The target was a CdiI immunity protein domain-containing protein from Luteimonas.

Target sequence: MSDFPALRNFLSAYFHQDWAVEHDTPGAVVDYFVEGESALQVAQLRDEIARLLEQGLDEDELAGQVRDLGSEYDPSLDGGNYQEWLRDIEERLTA

Starting nanobody, numbered sequentially rather than by an antibody scheme: EVQLVESGGGVVQPGGSLRLSCVASRIAVSSVSIAWYRQTPGNQRDWLATIYISGSTDYADSVKGRFTVSRDNAKNTVYLQMNSLRPEDTALYYCRDIMDGYWGQGTLVTVSS

Modelled complex:
């Protein structure tokens, strides 16, 4: 059974309904996660994002999964998309 | 505040080439992922290409093989090299900071015979 526990914890805890009250930008949220979590937790999140992206989902499917995992941030509302957003998070977790 | 400024647009004949520039200020292009989009009147912006923090690139099928995104950290600039231009490439072209959603003002490319 496919499962994304680290991604669920990340999206639900960091991109919760009030995230923009706490942080100015989505990038600040990611930086806050990296600063506050162990290297193991960061690596687990990165690996789960890679696994999700490897499924070849279209944008509607990916948006649905990300929302079901608890994200209250929607990059499509300002003209972006979920695939590039998740790929960019993965890139930031690798640095 | 972070700013992205596009330039290099213009009028070109079909089959021609242009290179667009996206100059960043108050942020290092080496620390962010930058995407290029384009927009025709009455339509949403279409994603074209991305250069990620690592330097990895990704392209939409419609431009793969014709467009190349690159980065020059010393000039704090991301480029879009557009070759084999077609009339359907006529659009307003934007660069975007993917994570934080900053957009430039756009630069117009017109491809007409």
């Amino acid at each position: 059974m496919s499962d994304f526990p680290a991604l669920r914890n990340f999206l639900s805890a960091y991109f919760h309904q009030d995230w923009a009250v706490e942080h100015d930008t989505p990038g600040a949220v990611v930086d806050y996660f990296v600063e506050g979590e162990s290297a193991l937790q960061v690596a687990q999140l990165r690996d789960e994002i890679a696994r999700l992206l490897e499924q070849g989902l279209d944008e509607d499917e990916l948006a649905g999964q990300v929302r079901d995992l608890g994200s209250e941030y929607d990059p499509s509302l300002d003209g972006g998309n979920y695939q590039e957003w998740l790929r960019d998070i993965e890139e930031r977790l690798t640095a | 505040e972070v700013q992205l400024v596009e330039s290099g647009g213009g009028v070109v004949q079909p089959g021609g080439s242009l290179r667009l520039s996206c100059v960043a200020s108050r942020i290092a292009v080496s620390s962010v992922s930058i995407a290029w989009y384009r927009q025709t009147p009455g339509n949403q912006r279409d994603w074209l290409a991305t250069i990620y923090i690592s330097g990895s690139t990704d392209y939409a099928d419609s431009v793969k093989g014709r467009f190349t995104v690159s980065r020059d950290n010393a000039k704090n600039t991301v480029y879009l090299q557009m070759n084999s231009l077609r009339p359907e490439d006529t659009a307003l072209y934007y660069c975007r900071d993917i994570m934080d959603g900053y957009w430039g003002q756009g630069t117009l490319v017109t491809v007409s015979s």

Every structure and every effect on binding described here was predicted by computation, not measured.

The first trial changed the binder's serine 31 to aspartate, isoleucine 98 to asparagine, methionine 99 to asparagine and aspartate 100 to leucine. Ser31, in CDR1, had grazed target Arg92. In CDR3, Ile98 had rested on target Glu84, Asp100 had hydrogen-bonded to target Thr25 and Gly27, and Met99 had nestled among target Pro26, Gly27, Val30, Trp85, Asp88, Ile89 and Arg92. The predicted verdict was a greatly impaired binder. No reliable pose emerged. A polar asparagine may have suited Met99's partly hydrophobic pocket poorly, but the four effects could not be separated.

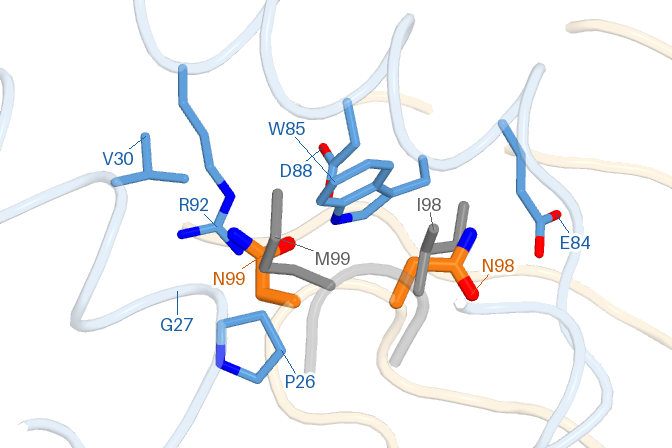
Methionine 99 and isoleucine 98 to asparagine, overlaid on the parent pose near target Val30, Glu84 and Trp85, with old side chains gray, new ones orange and target residues blue. Each close-up shows one of several predicted models, with close polar atoms joined by dashes; only those that persist from model to model count as bonds in the text.

The second trial combined serine 31 to glutamate, serine 54 to asparagine, isoleucine 98 to phenylalanine and methionine 99 to tyrosine. The newly varied residue, Ser54 in CDR2, had hydrogen-bonded to target Glu91. Once these mutations were introduced, the predicted interaction weakened sharply. The binder could not be placed with confidence, perhaps because two adjacent aromatic rings crowded the CDR3 contact.

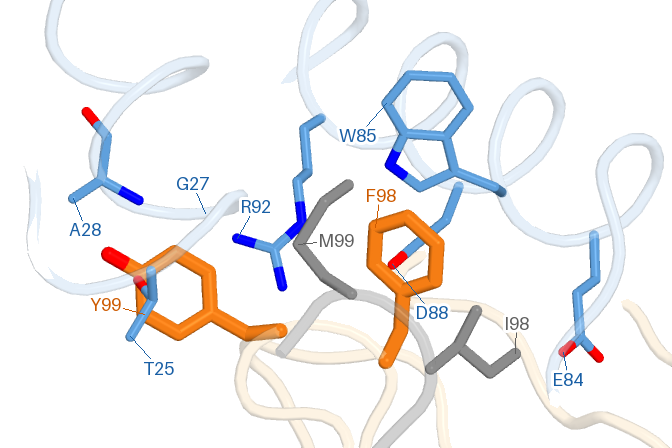
Methionine 99 to tyrosine and isoleucine 98 to phenylalanine, overlaid on the parent pose near target Glu84, Trp85 and Asp88.

Next, serine 56 to arginine replaced a CDR2 residue that had only brushed target Arg87 and Glu91. This amounted to a non-event for predicted binding, and the parent sequence stood. Arg56 formed a salt bridge with target Glu91 but also lay against the positive Arg87, so attraction and repulsion may have cancelled.

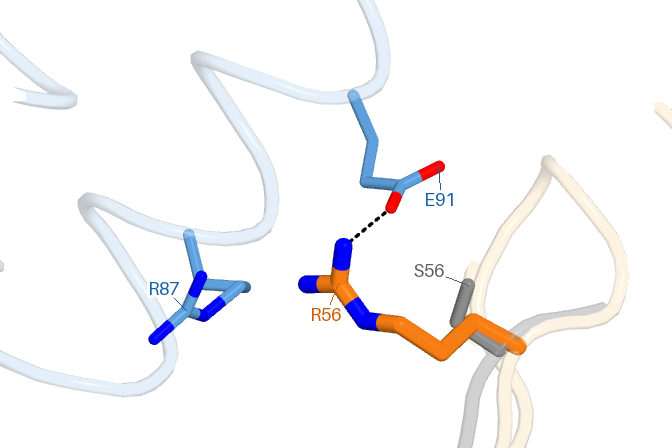
Serine 56 to arginine, with target Arg87 and Glu91.

The fourth trial joined serine 31 to aspartate, tyrosine 52 to glycine, arginine 96 to asparagine and glycine 101 to serine. Tyr52 in CDR2 had leaned on target Arg87 and Glu91, while in CDR3 Arg96 had paired with target Glu84 and Gly101 had skimmed target Asp78. The computed verdict was a severely impaired binder. No dependable pose was found; losing a packing ring and a salt bridge together was a plausible cause.

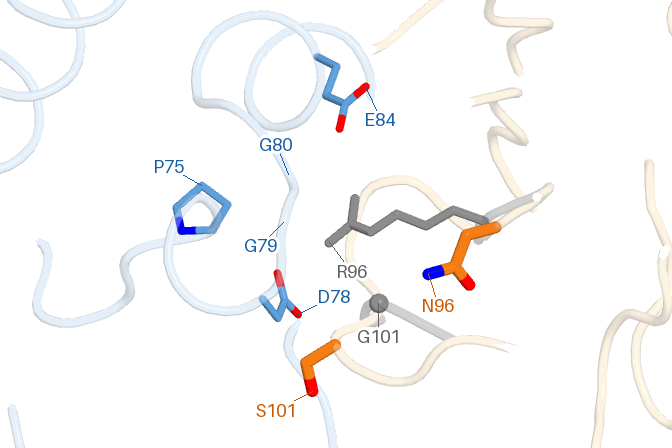
Arginine 96 to asparagine and glycine 101 to serine, overlaid on the parent pose near target Asp78 and Glu84.

Arginine 96 to histidine then altered only the binder's salt-bridge partner for target Glu84. With this mutation in place, the modelled interaction weakened. His96 scarcely reached target Asp78, and binder Asp100 lost its hydrogen bond to target Gly27. Histidine, shorter and mostly uncharged, probably could not replace arginine beside these acidic residues.

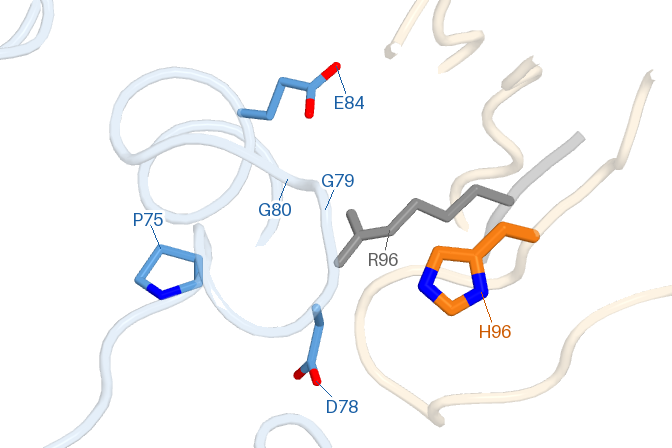
Arginine 96 to histidine, with target Asp78 and Glu84.

The sixth trial brought together serine 31 to threonine, isoleucine 53 to leucine, serine 54 to threonine and serine 56 to arginine. Ile53 in CDR2 had packed against target Arg92, beside Ser54's bonds to target Glu91. The set was a gain for predicted binding, and all four mutations entered the parent sequence. Leu53 spread across target Glu91, Arg92 and Ala95. Thr54 kept one hydrogen bond to target Glu91 and reached Ala95, Arg56 again made its salt bridge, and Thr31 stayed peripheral. Since Arg56 alone had changed little, broader packing on this target helix was a reasonable explanation, though no single mutation could be credited.

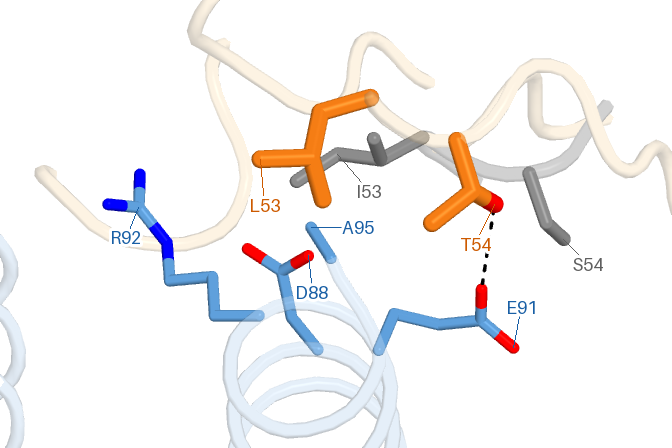
Isoleucine 53 to leucine and serine 54 to threonine, with target Glu91, Arg92 and Ala95.

Leucine 53 to tyrosine replaced the binder side chain now spanning target Glu91, Arg92 and Ala95. The predicted verdict was an impaired binder. Tyr53 retained only the Arg92 contact, suggesting that a flat, rigid ring followed the helix surface less well than leucine.

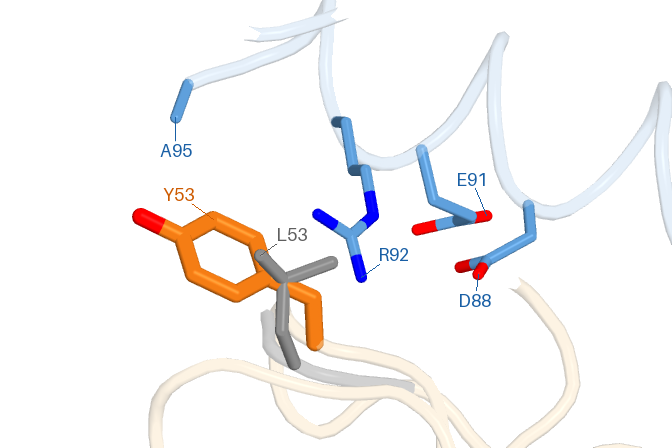
Leucine 53 to tyrosine, with target Glu91, Arg92 and Ala95.

Isoleucine 98 to asparagine was then tried alone, at a binder position that by now rested on target Glu84 and Asp88. Once it was introduced, the computed interaction strengthened, and the mutation was carried forward. Asn98 kept both contacts and added hydrogen bonds to target Asp88 and the Glu84 backbone. Nearby, binder Tyr52 gained a hydrogen bond to target Glu84 as binder Tyr37 lost one. An amide probably suited these polar groups better than a hydrocarbon did, a benefit hidden among the other mutations of the first trial.

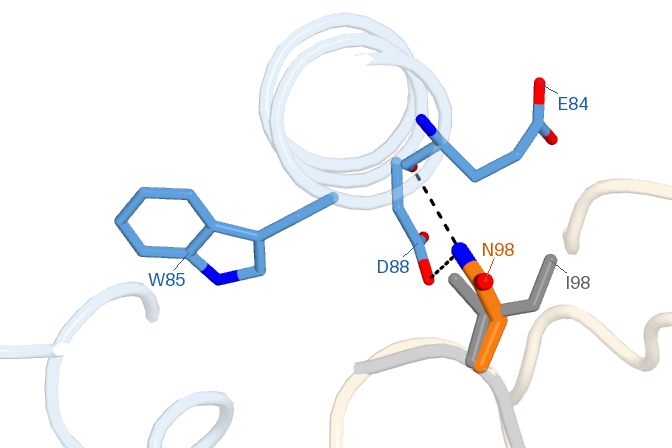
Isoleucine 98 to asparagine, with target Glu84, Trp85 and Asp88.

Threonine 54 to serine restored the original residue where the binder both bonded to and packed against target Glu91. This counted as a loss for predicted binding. The hydrogen bond survived, but binder residues 53, 54 and 56 all stopped packing against that glutamate. Threonine's methyl group apparently helped keep this stretch of CDR2 seated.

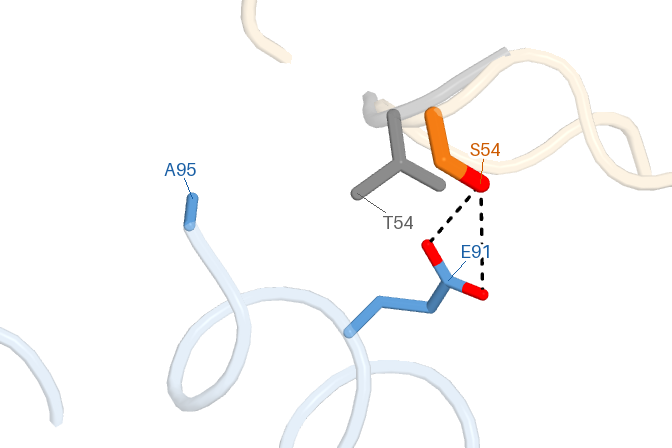
Threonine 54 to serine, with target Glu91 and Ala95.

Valine 32 to isoleucine enlarged a CDR1 residue at the fringe of target Arg92. The computed verdict was an equivalent binder, and valine was retained. Although a salt bridge appeared between binder Asp58 and target Arg87, Ile32 itself remained marginal, so its extra carbon presumably found little to touch.

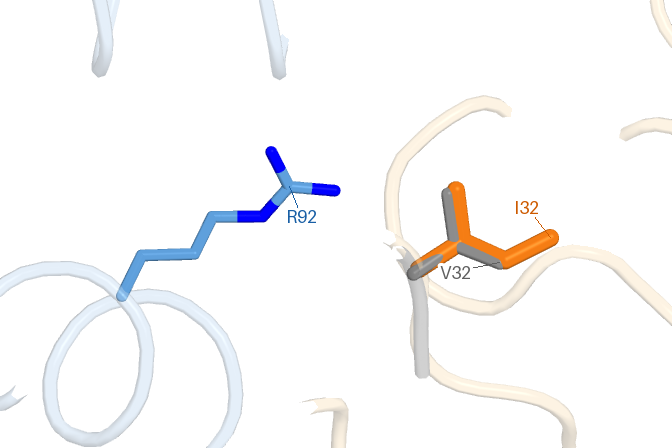
Valine 32 to isoleucine, with target Arg92.

The eleventh trial combined valine 32 to glutamate, aspartate 58 to glutamate, arginine 96 to histidine and aspartate 100 to glutamine. In the parent sequence, Asp58 of CDR2 sat near the like-charged target Glu84, Arg96 now paired with target Asp78, and Asp100 still held target Thr25 and Gly27. Once these mutations were made, the predicted interaction weakened. Glu32 and Glu58 formed salt bridges with target Arg92 and Arg87, respectively, but His96 and Gln100 kept only glancing contacts, and three hydrogen bonds to target Glu84 disappeared. Those losses seemingly outweighed the new charge pairs.

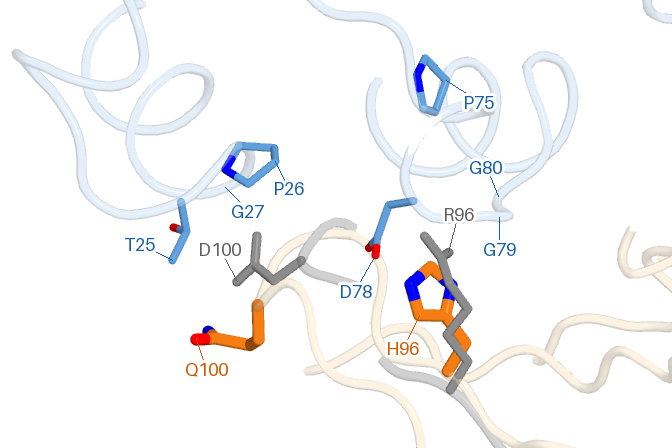
Aspartate 100 to glutamine and arginine 96 to histidine, with target Thr25, Gly27 and Asp78.

Tyrosine 52 to phenylalanine removed the hydroxyl from a binder residue that hydrogen-bonded to target Glu84 and lay across target Arg87, Asp88 and Glu91. It proved a gain for predicted binding and joined the parent sequence. The ring kept its packing without the bond, while framework residues Tyr37 and Trp47 gained contacts with target Asn81. Removing the hydroxyl may have let the binder settle more closely.

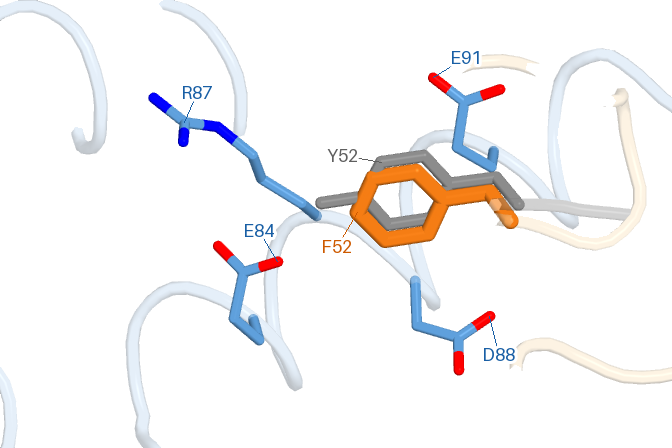
Tyrosine 52 to phenylalanine, with target Glu84, Arg87, Asp88 and Glu91.

The thirteenth trial changed phenylalanine 52 to leucine, arginine 96 to leucine, aspartate 100 to tryptophan and glycine 101 to aspartate. These binder residues had supplied the ring on the target helix, the bonds to target Thr25 and Gly27, and a salt bridge and a faint contact to target Asp78. The predicted verdict was a greatly impaired binder. Without a trustworthy pose the cause was uncertain, although removing a positive charge and adding a negative one near target Asp78 may have contributed.

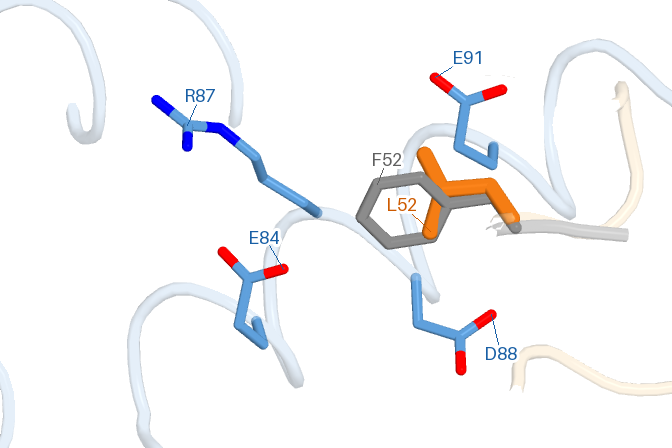
Phenylalanine 52 to leucine, overlaid on the parent pose near target Arg87, Asp88 and Glu91.

Glycine 101 to phenylalanine placed a ring where the binder had hardly met target Asp78. Once it was introduced, the modelled interaction weakened sharply. Phe101 packed against target Thr25, Pro26 and Asp78, and other contacts appeared, but binder Tyr37 and Trp47 let go of target Asn81. The added bulk may have shifted the binder, or the loop may have needed glycine's backbone freedom.

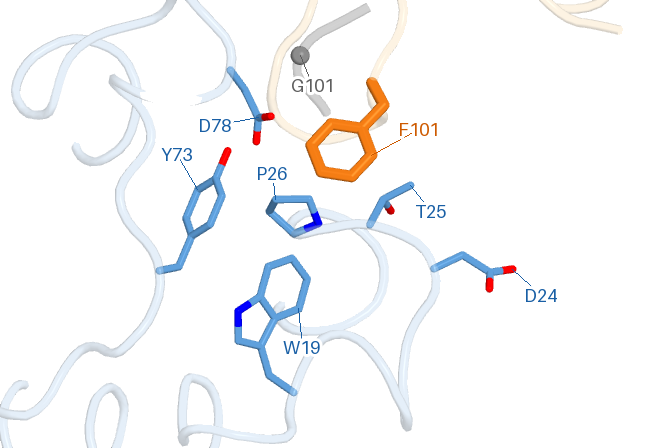
Glycine 101 to phenylalanine, with target Thr25, Pro26 and Asp78.

Aspartate 100 to glutamine, now on its own, replaced the binder residue bonded to target Thr25 and the Gly27 backbone. This was a large loss for predicted binding. Gln100 still touched target Thr25 but made neither hydrogen bond, and the framework contacts with target Asn81 vanished. A short carboxylate was probably better placed to accept those bonds than a longer, neutral amide.

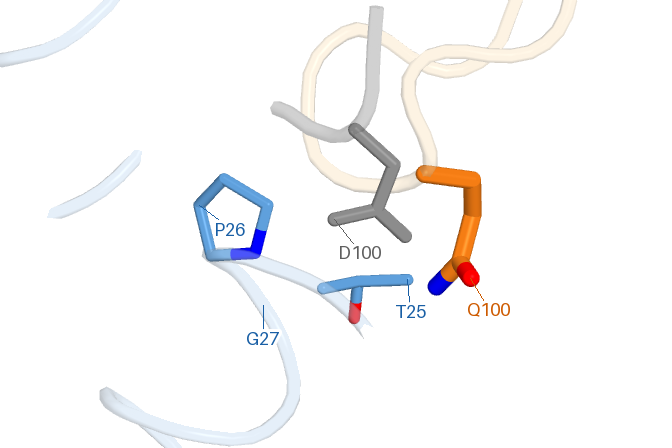
Aspartate 100 to glutamine, with target Thr25, Pro26 and Gly27.

Aspartate 58 to glutamate lengthened a binder side chain that lay against target Glu84 and formed a salt bridge with target Arg87. The computed verdict was a severely impaired binder. Glu58 kept the salt bridge and stayed near target Glu84, while its packing moved to target Arg87. These modest changes did not explain so large an effect.

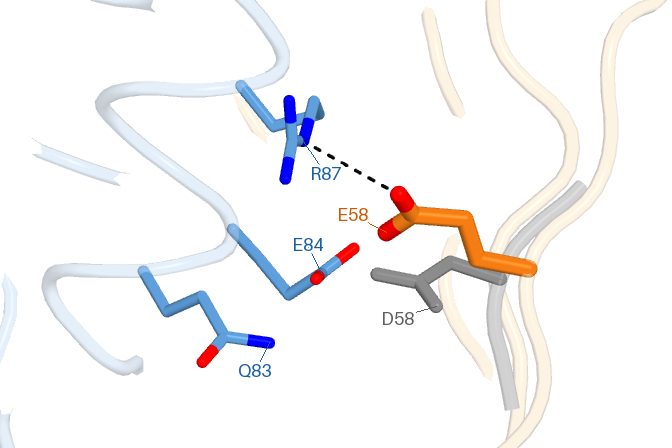
Aspartate 58 to glutamate, with target Gln83, Glu84 and Arg87.

The best design was therefore that of the twelfth trial, with a confidently modelled interface and far better predicted binding than the start. It carried serine 31 to threonine, tyrosine 52 to phenylalanine, isoleucine 53 to leucine, serine 54 to threonine, serine 56 to arginine and isoleucine 98 to asparagine.

Final sequence: EVQLVESGGGVVQPGGSLRLSCVASRIAVSTVSIAWYRQTPGNQRDWLATIFLTGRTDYADSVKGRFTVSRDNAKNTVYLQMNSLRPEDTALYYCRDNMDGYWGQGTLVTVSS

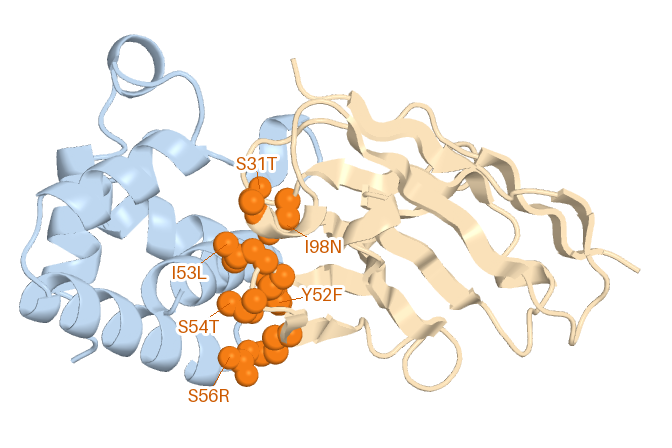
The final complex, with the target pale blue, the binder pale orange and side chains that differ from the start as orange spheres.

Against this target, the predictions favored a binder that covered the helix from target Glu84 to Arg92 with closely fitted side chains. In CDR2, that meant a ring without a hydroxyl at 52, leucine at 53, threonine at 54 and the shorter acid at 58; arginine at 56 paired with target Glu91 but gave no clear benefit alone. In CDR3, they favored arginine at 96 near target Asp78, a small amide at 98, aspartate at 100 for target Thr25 and Gly27, and glycine at 101. Binder Met99 filled the pocket beside target Trp85, though it was never varied alone, and framework residues Tyr37, Trp47 and Trp103 held the target loop from Asp78 to Asn81.

The predictions disfavored tyrosine at binder position 53, serine in place of threonine at 54, histidine at 96, a bulky ring at 101, and longer replacements for the aspartates at 58 and 100. Every variant that changed several CDR3 residues at once was also predicted to bind less well.